# Fitting a minibinder to an aphid USP domain

The target, a USP domain-containing protein from Aphidinae, offers a site where aliphatic and aromatic side chains lie among charged ones. A binder must cover the nonpolar surface without crowding it, and without stripping water from charges that find no partner. The binder here is a 67-residue miniprotein of strands and a helix. None of these binders has been made or assayed, and all structures and binding effects are computed.

Target sequence: MHYLNPETRSLEYDTTQAICDATAGNVIDKLFIDFPSLKEITECSSNVCLNKSYMNYNFITFQTDIETNISQLQQYLNDRTSIKEHQKCSNEKCDGIKKTKFLISPMHLFIDVLFWEGEDMISSQRSSEAATLMKLKLCDIPQILTHSTKNYELRGVLCFYKGKGGLRSSVGHYTAYTKRYGRNWELFDDLKKKPIPVKETTTVNCEFLVYTV

Starting binder, the initial running best: GSSLIAVAVVGRVLIIAKVIDGRLYLFITAPSDDDDNLNENGEKTRVFELDDEGPKRAREELKRVLN

This is the structural model for those sequences.
């Protein structure tokens, strides 16, 4: 039996297994490379140092635990995008201070949601294999996130139903709940012929959020 | 069989990624003034297989419909 495995970092397989890198995040990384959700711009404060660097993120990651609620997503976004000052320029001969600024896409914001139930397994690096999916009502997810006077509306929730083993690497099934322009919530499921209207009180196993302007 | 992988809505553009028979496809649905192959909402869907060159072609279509 061949299982769809969400773990993208599996390496060696016996002849009956395949490497799977088809997670929502991996697909978004491949498709939205020209439309990052977040840009980091790091510049030196010195007028004579032209050291400037860029980092693009196709999605950002919201890590939660039992003490963290999805309603804190706005605060997370504010913290994630506040100006950061580093102590010193990477050029050792420069006495300037690096500053990092953040720009969110003018059109969309993709958020990967990792929920840690009962334990904090994170030092500085988080294993997605141990994360569980957060069960949420659609209406309990922040419907609007604000940044720089723009409103990003919740338009999609990607859901993953785990198989055996309780890890994201288990065989499972994706569904998606979408709120297209001018429409109520709809469920997209490959096992169904058409999208199905659903109520906002529907509980879902949230893995990935799609916000758009 | 098929498996849904991702759905994104950006403005009025619906983007669906699916694995069908071991191959990854991208479906991009957007409003269209074209009278051909429209659904009941006046939208047209274009399909891209995401092989070696498919991601480039899909990204070009995204640039077109998002601008």
């Amino acid at each position: 039996m061949h299982y769809l495995n969400p773990e993208t970092r599996s390496l060696e397989y016996d002849t009956t297994q395949a490497i799977c890198d088809a997670t929502a995040g991996n697909v978004i990384d491949k498709l939205f490379i020209d439309f990052p959700s977040l840009k980091e711009i790091t510049e030196c404060s010195s007028n004579v140092c032209l050291n400037k660097s860029y980092m693009n993120y196709n999605f950002i990651t919201f890590q939660t635990d039992i003490e963290t609620n999805i309603s804190q997503l706005q605060q997370y976004l504010n913290d994630r995008t506040s100006i950061k000052e580093h102590q010193k320029c990477s050029n050792e001969k420069c006495d300037g201070i690096k500053k990092t600024k953040f720009l969110i896409s003018p059109m969309h914001l993709f958020i990967d949601v990792l929920f840690w139930e009962g334990e904090d397994m994170i030092s500085s690096q988080r294993s997605s294999e141990a994360a569980t999916l957060m069960k949420l009502k659609l209406c309990d997810i922040p419907q609007i996130l604000t940044h720089s006077t723009k409103n990003y509306e919740l338009r999609g929730v990607l859901c993953f139903y785990k198989g055996k083993g309780g890890l994201r690497s288990s065989v499972g099934h994706y569904t998606a709940y979408t709120k297209r322009y001018g429409r109520n919530w709809e469920l997209f499921d490959d096992l169904k012929k058409k999208p199905i209207p659903v109520k906002e009180t529907t509980t879902v196993n949230c893995e990935f959020l799609v916000y758009t302007v | 069989g098929s498996s849904l992988i991702a759905v994104a809505v950006v403005g009025r553009v619906l983007i669906i990624a699916k694995v069908i028979d071991g191959r990854l496809y991208l479906f991009i649905t957007a409003p269209s003034d074209d009278d051909d192959n429209l659904n009941e909402n006046g939208e047209k869907t274009r399909v891209f297989e995401l092989d070696d060159e498919g991601p480039k072609r899909a990204r070009e279509e995204l640039k077109r419909v998002l601008n």

## A58Y

The first candidate puts tyrosine in place of Ala58 in the binder's helix, which grazes target Leu31. For the binder in complex with the target, A58Y is predicted to reduce affinity, and the start remains the running best. The variant has no reliable modelled placement; the ring may simply be too large for the space.

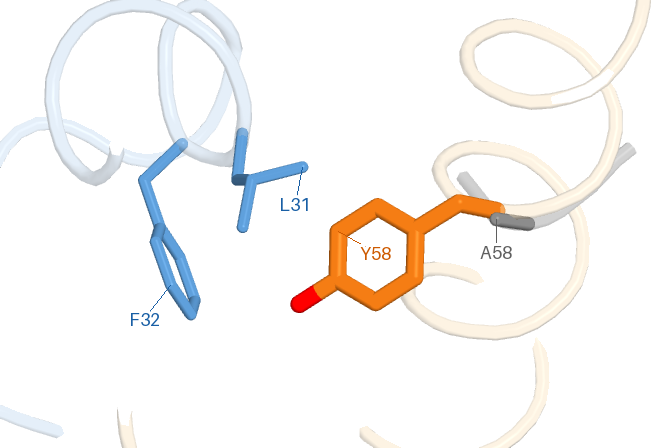
A58Y beside target Leu31 and Phe32, with the old side chain gray, the new one orange and target residues blue. Dashes in these pictures mark polar contacts in a single prediction; only those that persist from model to model count as bonds in the text.

## A8L

Ala8, in the binder's first strand, rests against target Val210. Where A8L is made, predicted affinity climbs sharply, and this candidate becomes the running best. Leu8 now meets Ile28 in a target helix. The longer branched chain probably fills nonpolar space that a methyl group leaves empty.

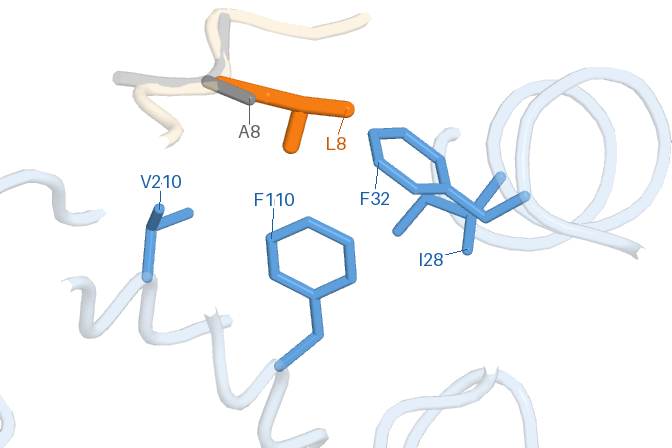
A8L among target Ile28, Phe32, Phe110 and Val210.

## I5K and L62Y

Two binder substitutions come together: lysine for first-strand Ile5, which touches target Ala22 and Thr23, and tyrosine for helical Leu62, which touches target Leu31 and Phe32. The pair seems to hurt predicted binding badly, and neither is kept. No dependable pose emerges. A buried charge or a crowding ring could be responsible, but their effects cannot be separated.

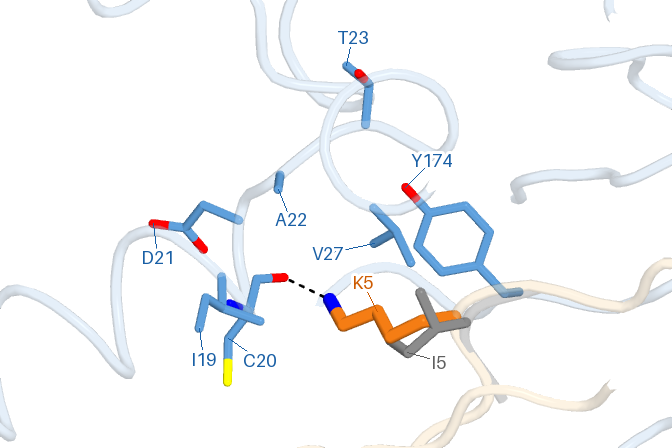
I5K with nearby target residues, including Ala22, Thr23, Val27 and Tyr174.

## K18H

Histidine replaces Lys18, which reaches from the binder's second strand to form a salt bridge with target Asp190. The predicted consequence is greatly weakened binding, so lysine stays. The variant's placement is uncertain. Histidine is shorter and mostly uncharged, making it a poorer partner for aspartate, though that alone need not explain so large a loss.

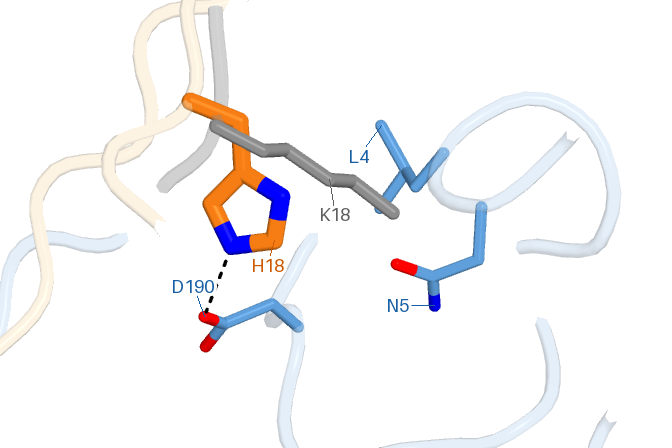
K18H near target Leu4, Asn5 and Asp190.

## V10R

Binder Val10, at the end of the first strand, nestles among target Phe32, Met107, His108 and Phe110. In the modelled complex, V10R is a strongly affinity-reducing change and is dropped. Its contacts cannot be assigned with confidence. This largely nonpolar pocket probably offers a long, charged side chain little compensation for shedding water.

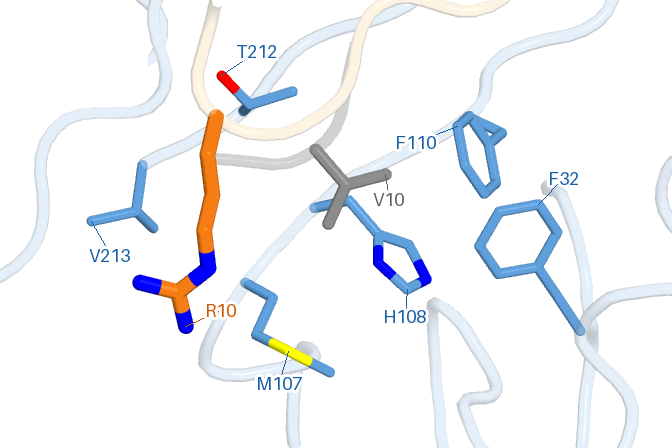
V10R among target Phe32, Met107, His108 and Phe110.

## I16L

Ile16, in the binder's second strand, lies against target Phe188. Where I16L is made, computed affinity slips, and isoleucine is retained. Leu16 only brushes the ring, although binder Leu8 and Leu66 gain contacts with target Phe32 and Met107, respectively. Since the two side chains are isomers, the position of the branch likely determines the fit.

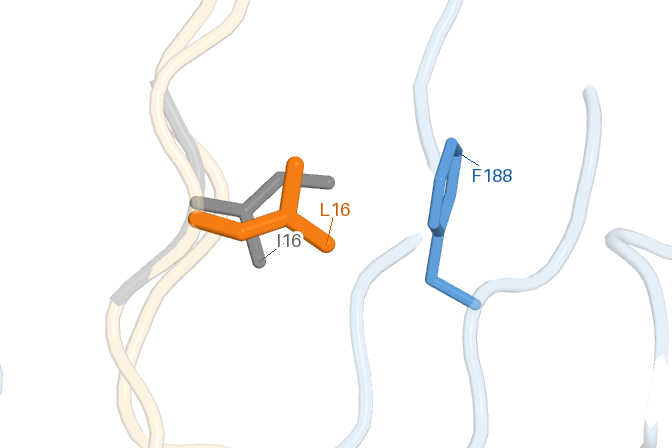
I16L beside target Phe188.

## L4K

First-strand Leu4 of the binder touches target Thr175, Phe188 and Asp190, with a backbone hydrogen bond to the last. The L4K change seems to hurt predicted binding severely and is discarded. No trustworthy arrangement is found. Despite the nearby aspartate, lysine may be a poor replacement for a hydrocarbon covering an aromatic ring.

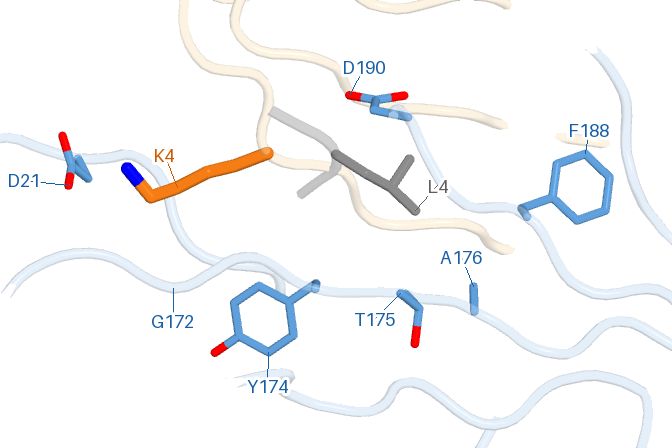
L4K laid onto the earlier design's pose, near target Tyr174, Thr175, Phe188 and Asp190.

## V7M

Methionine replaces binder Val7, a first-strand residue facing target Ala176, Thr178 and Phe188. The expected consequence is much weaker binding, so valine stays. Met7 keeps the same partners, but binder Leu4 loses target Phe188, while binder Leu66 gains target Met107. The extra length may disturb the seating of the strand.

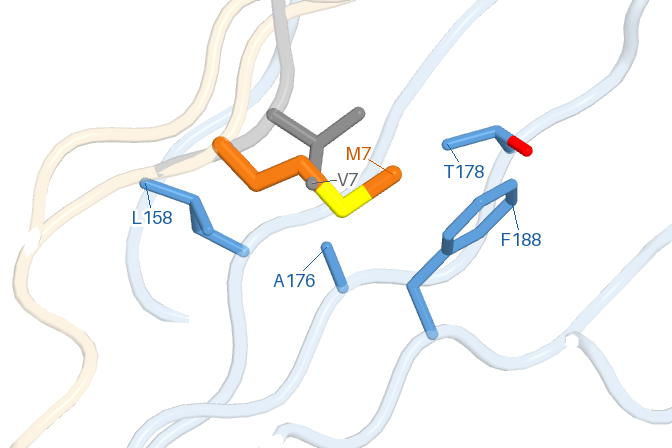
V7M against target Leu158, Ala176, Thr178 and Phe188.

## S3R and P55L

Arginine replaces the binder's first-strand Ser3, which skims target Asp190, and leucine replaces its helical Pro55, which has no consistent target partner. In the complex, the pair is predicted to enhance affinity, and both enter the running best. Arg3 lightly touches target Ile19 and Asp190, and Leu55 leans on target Lys30. Binder Leu8 gains target Phe32, while binder Arg59 loses target Leu31. Added nonpolar contact, a steadier helix or charge attraction could each contribute; neither substitution is tried alone.

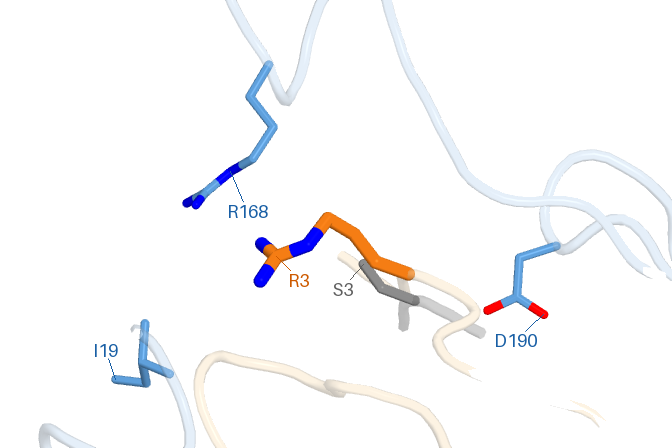
S3R near target Ile19, Arg168 and Asp190.

## R3Q

The binder's new Arg3 makes only glancing contact with target Ile19 and Asp190. Where R3Q is made, predicted affinity is essentially preserved, and the running best keeps arginine. Gln3 is similarly loose against target Tyr174 and Asp190, suggesting that this position does not need a positive charge.

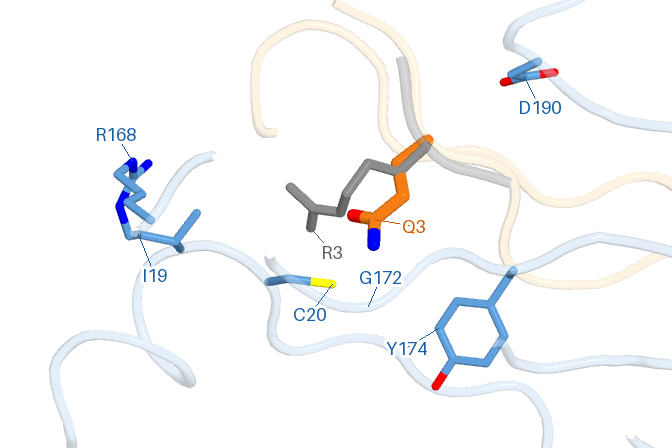
R3Q with target Ile19, Tyr174 and Asp190 among its neighbours.

## G11R

Gly11, in a binder loop, makes a backbone hydrogen bond to target Thr212. The G11R change seems to do little to computed affinity and is not adopted. Arg11 keeps that bond and touches target Met107, as binder Leu66 now does too. A main-chain interaction can survive a change of side chain, which may explain the tolerance.

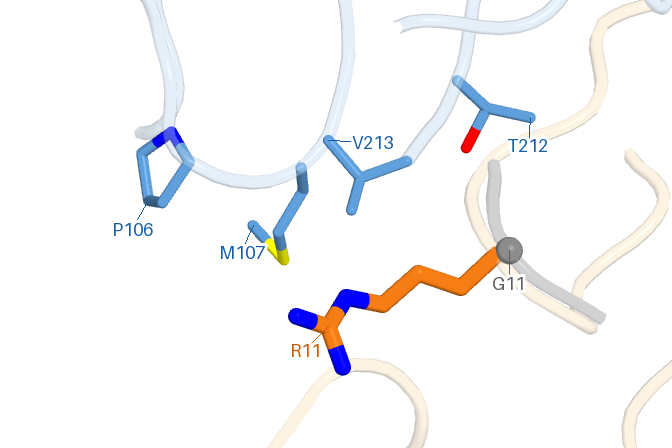
G11R beside target Pro106, Met107, Thr212 and Val213.

## L24Q

Glutamine replaces Leu24 in the binder's third strand, which just reaches target Ala22 and Val27. The predicted consequence is roughly preserved binding, and leucine stays. Gln24 settles against target Ala22. The position is probably peripheral enough for an amide to remain hydrated.

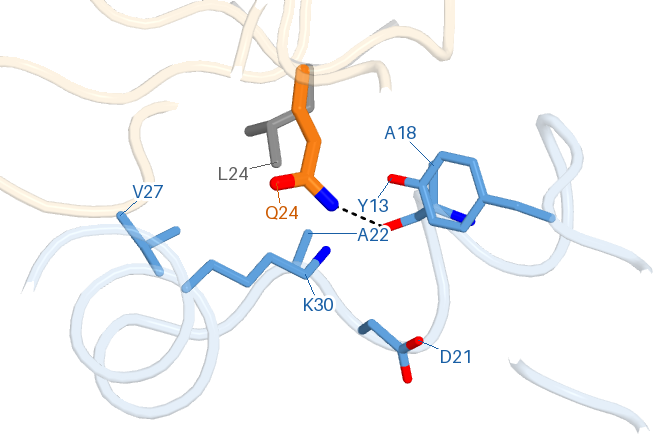
L24Q near target Ala22, Val27 and Lys30.

## K18Y

This candidate exchanges binder Lys18, still salt-bridged to target Asp190, for tyrosine. In the modelled complex, K18Y is about affinity-neutral and is not carried forward. Tyr18 scarcely meets Asp190, binder Ser2 loses its hydrogen bond to that target residue, and binder Leu24 gains target Val27. The salt bridge thus appears dispensable, at least in this running best. The contacts do not explain why histidine, tried in an earlier background, fares so much worse.

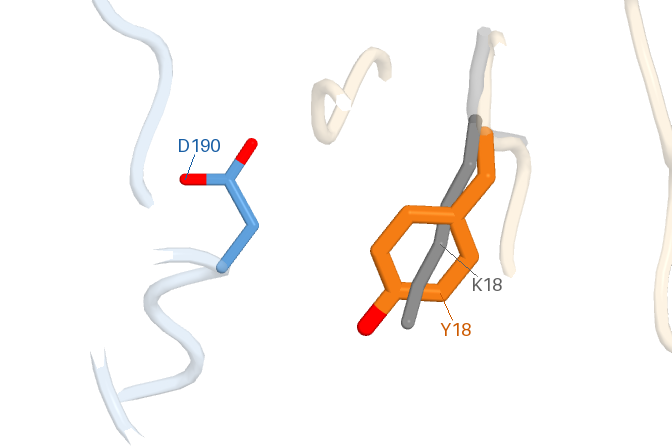
K18Y beside target Asp190.

## K63M

Lys63, in the binder's helix, lies along target Asp34 and Phe35 and pairs with the aspartate's charge. Where K63M is made, expected affinity holds about steady, leaving the running best unchanged. Met63 retains only Phe35; binder Asp52 gains target Thr16, and binder Leu8 loses target Phe32. The ion pair may be worth little because water competes for both charges.

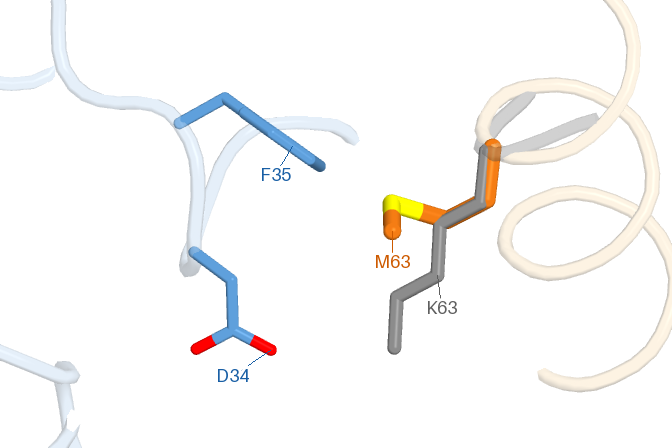
K63M against target Asp34 and Phe35.

## L26A

Leu26, in the binder's third strand, contacts target Leu31. The L26A change seems to help predicted binding and joins the running best. Ala26 still touches Leu31, which binder Leu50 now reaches as well. Binder Leu24 gains target Val27 and Lys30, although binder Leu62 loses target Phe32. Removing bulk plausibly lets the target helix settle against more of the binder.

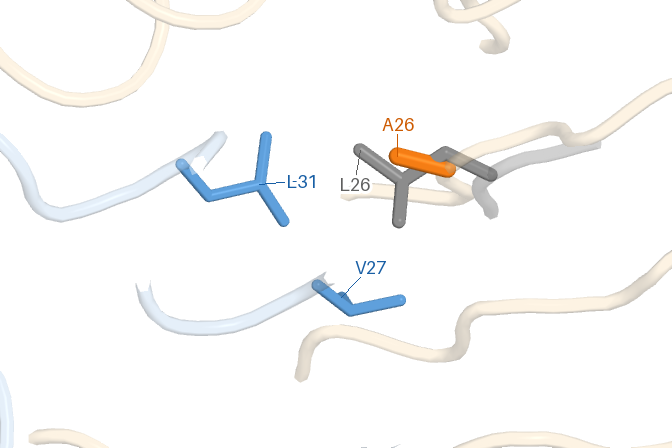
L26A beside target Val27 and Leu31.

## A6Y

Tyrosine replaces binder Ala6, which faces target Ala24 from the first strand. The computed consequence is greatly weakened binding, and alanine stays. Tyr6 reaches target Val27, Ile28 and Leu158, and binder Arg3, Val9 and Leu55 gain interactions. However, binder Ile5, Ala17 and Leu24 lose target Thr23, Val27 and Lys30, respectively. The ring may act as a wedge, making its own contacts at the expense of the surrounding fit.

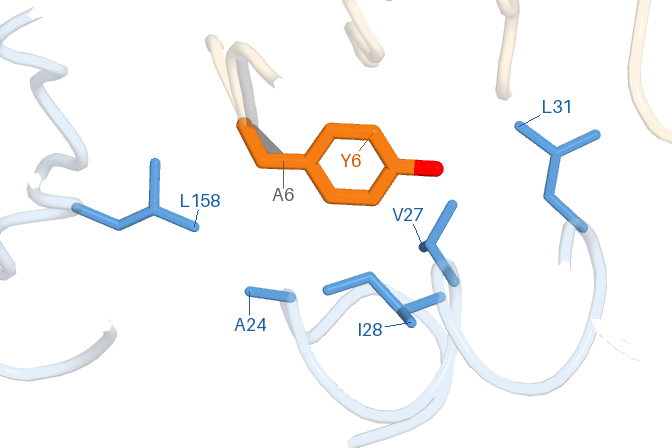
A6Y among target Ala24, Val27, Ile28, Leu31 and Leu158.

## What the target asks of a binder

The best design overall carries S3R, A8L, L26A and P55L. It has a confidently modelled interface and is predicted to bind far better than the start.

Final sequence: GSRLIAVLVVGRVLIIAKVIDGRLYAFITAPSDDDDNLNENGEKTRVFELDDEGLKRAREELKRVLN

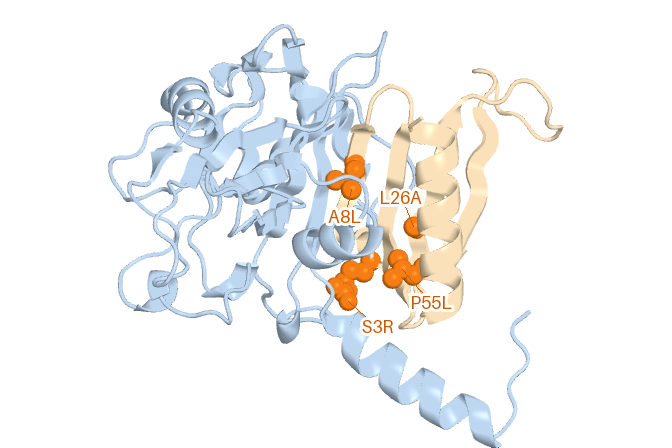
The whole final complex, with the target pale blue, the binder pale orange and side chains that differ from the start as orange spheres.

The predictions favor an interface carried by a nonpolar first strand with closely matched side chains. Binder Leu4 and Val7, assisted by second-strand Ile16, cover target Phe188. Binder Leu8 reaches target Ile28, Phe32 and Phe110, and binder Val10 occupies the adjoining pocket. Opposite the target helix, alanine is preferred at binder positions 6 and 26, and binder Leu55 is favored in combination with Arg3.

Binder positions 3, 11, 24 and 63 tolerate the alternatives tried, while position 18 accepts lysine or tyrosine but apparently not histidine. The predictions argue against positive charge at binder positions 4 and 10, tyrosine at 6 and 58, methionine at 7, leucine at 16, and I5K combined with L62Y. They favor added hydrophobic bulk only where the target appears to have room for it.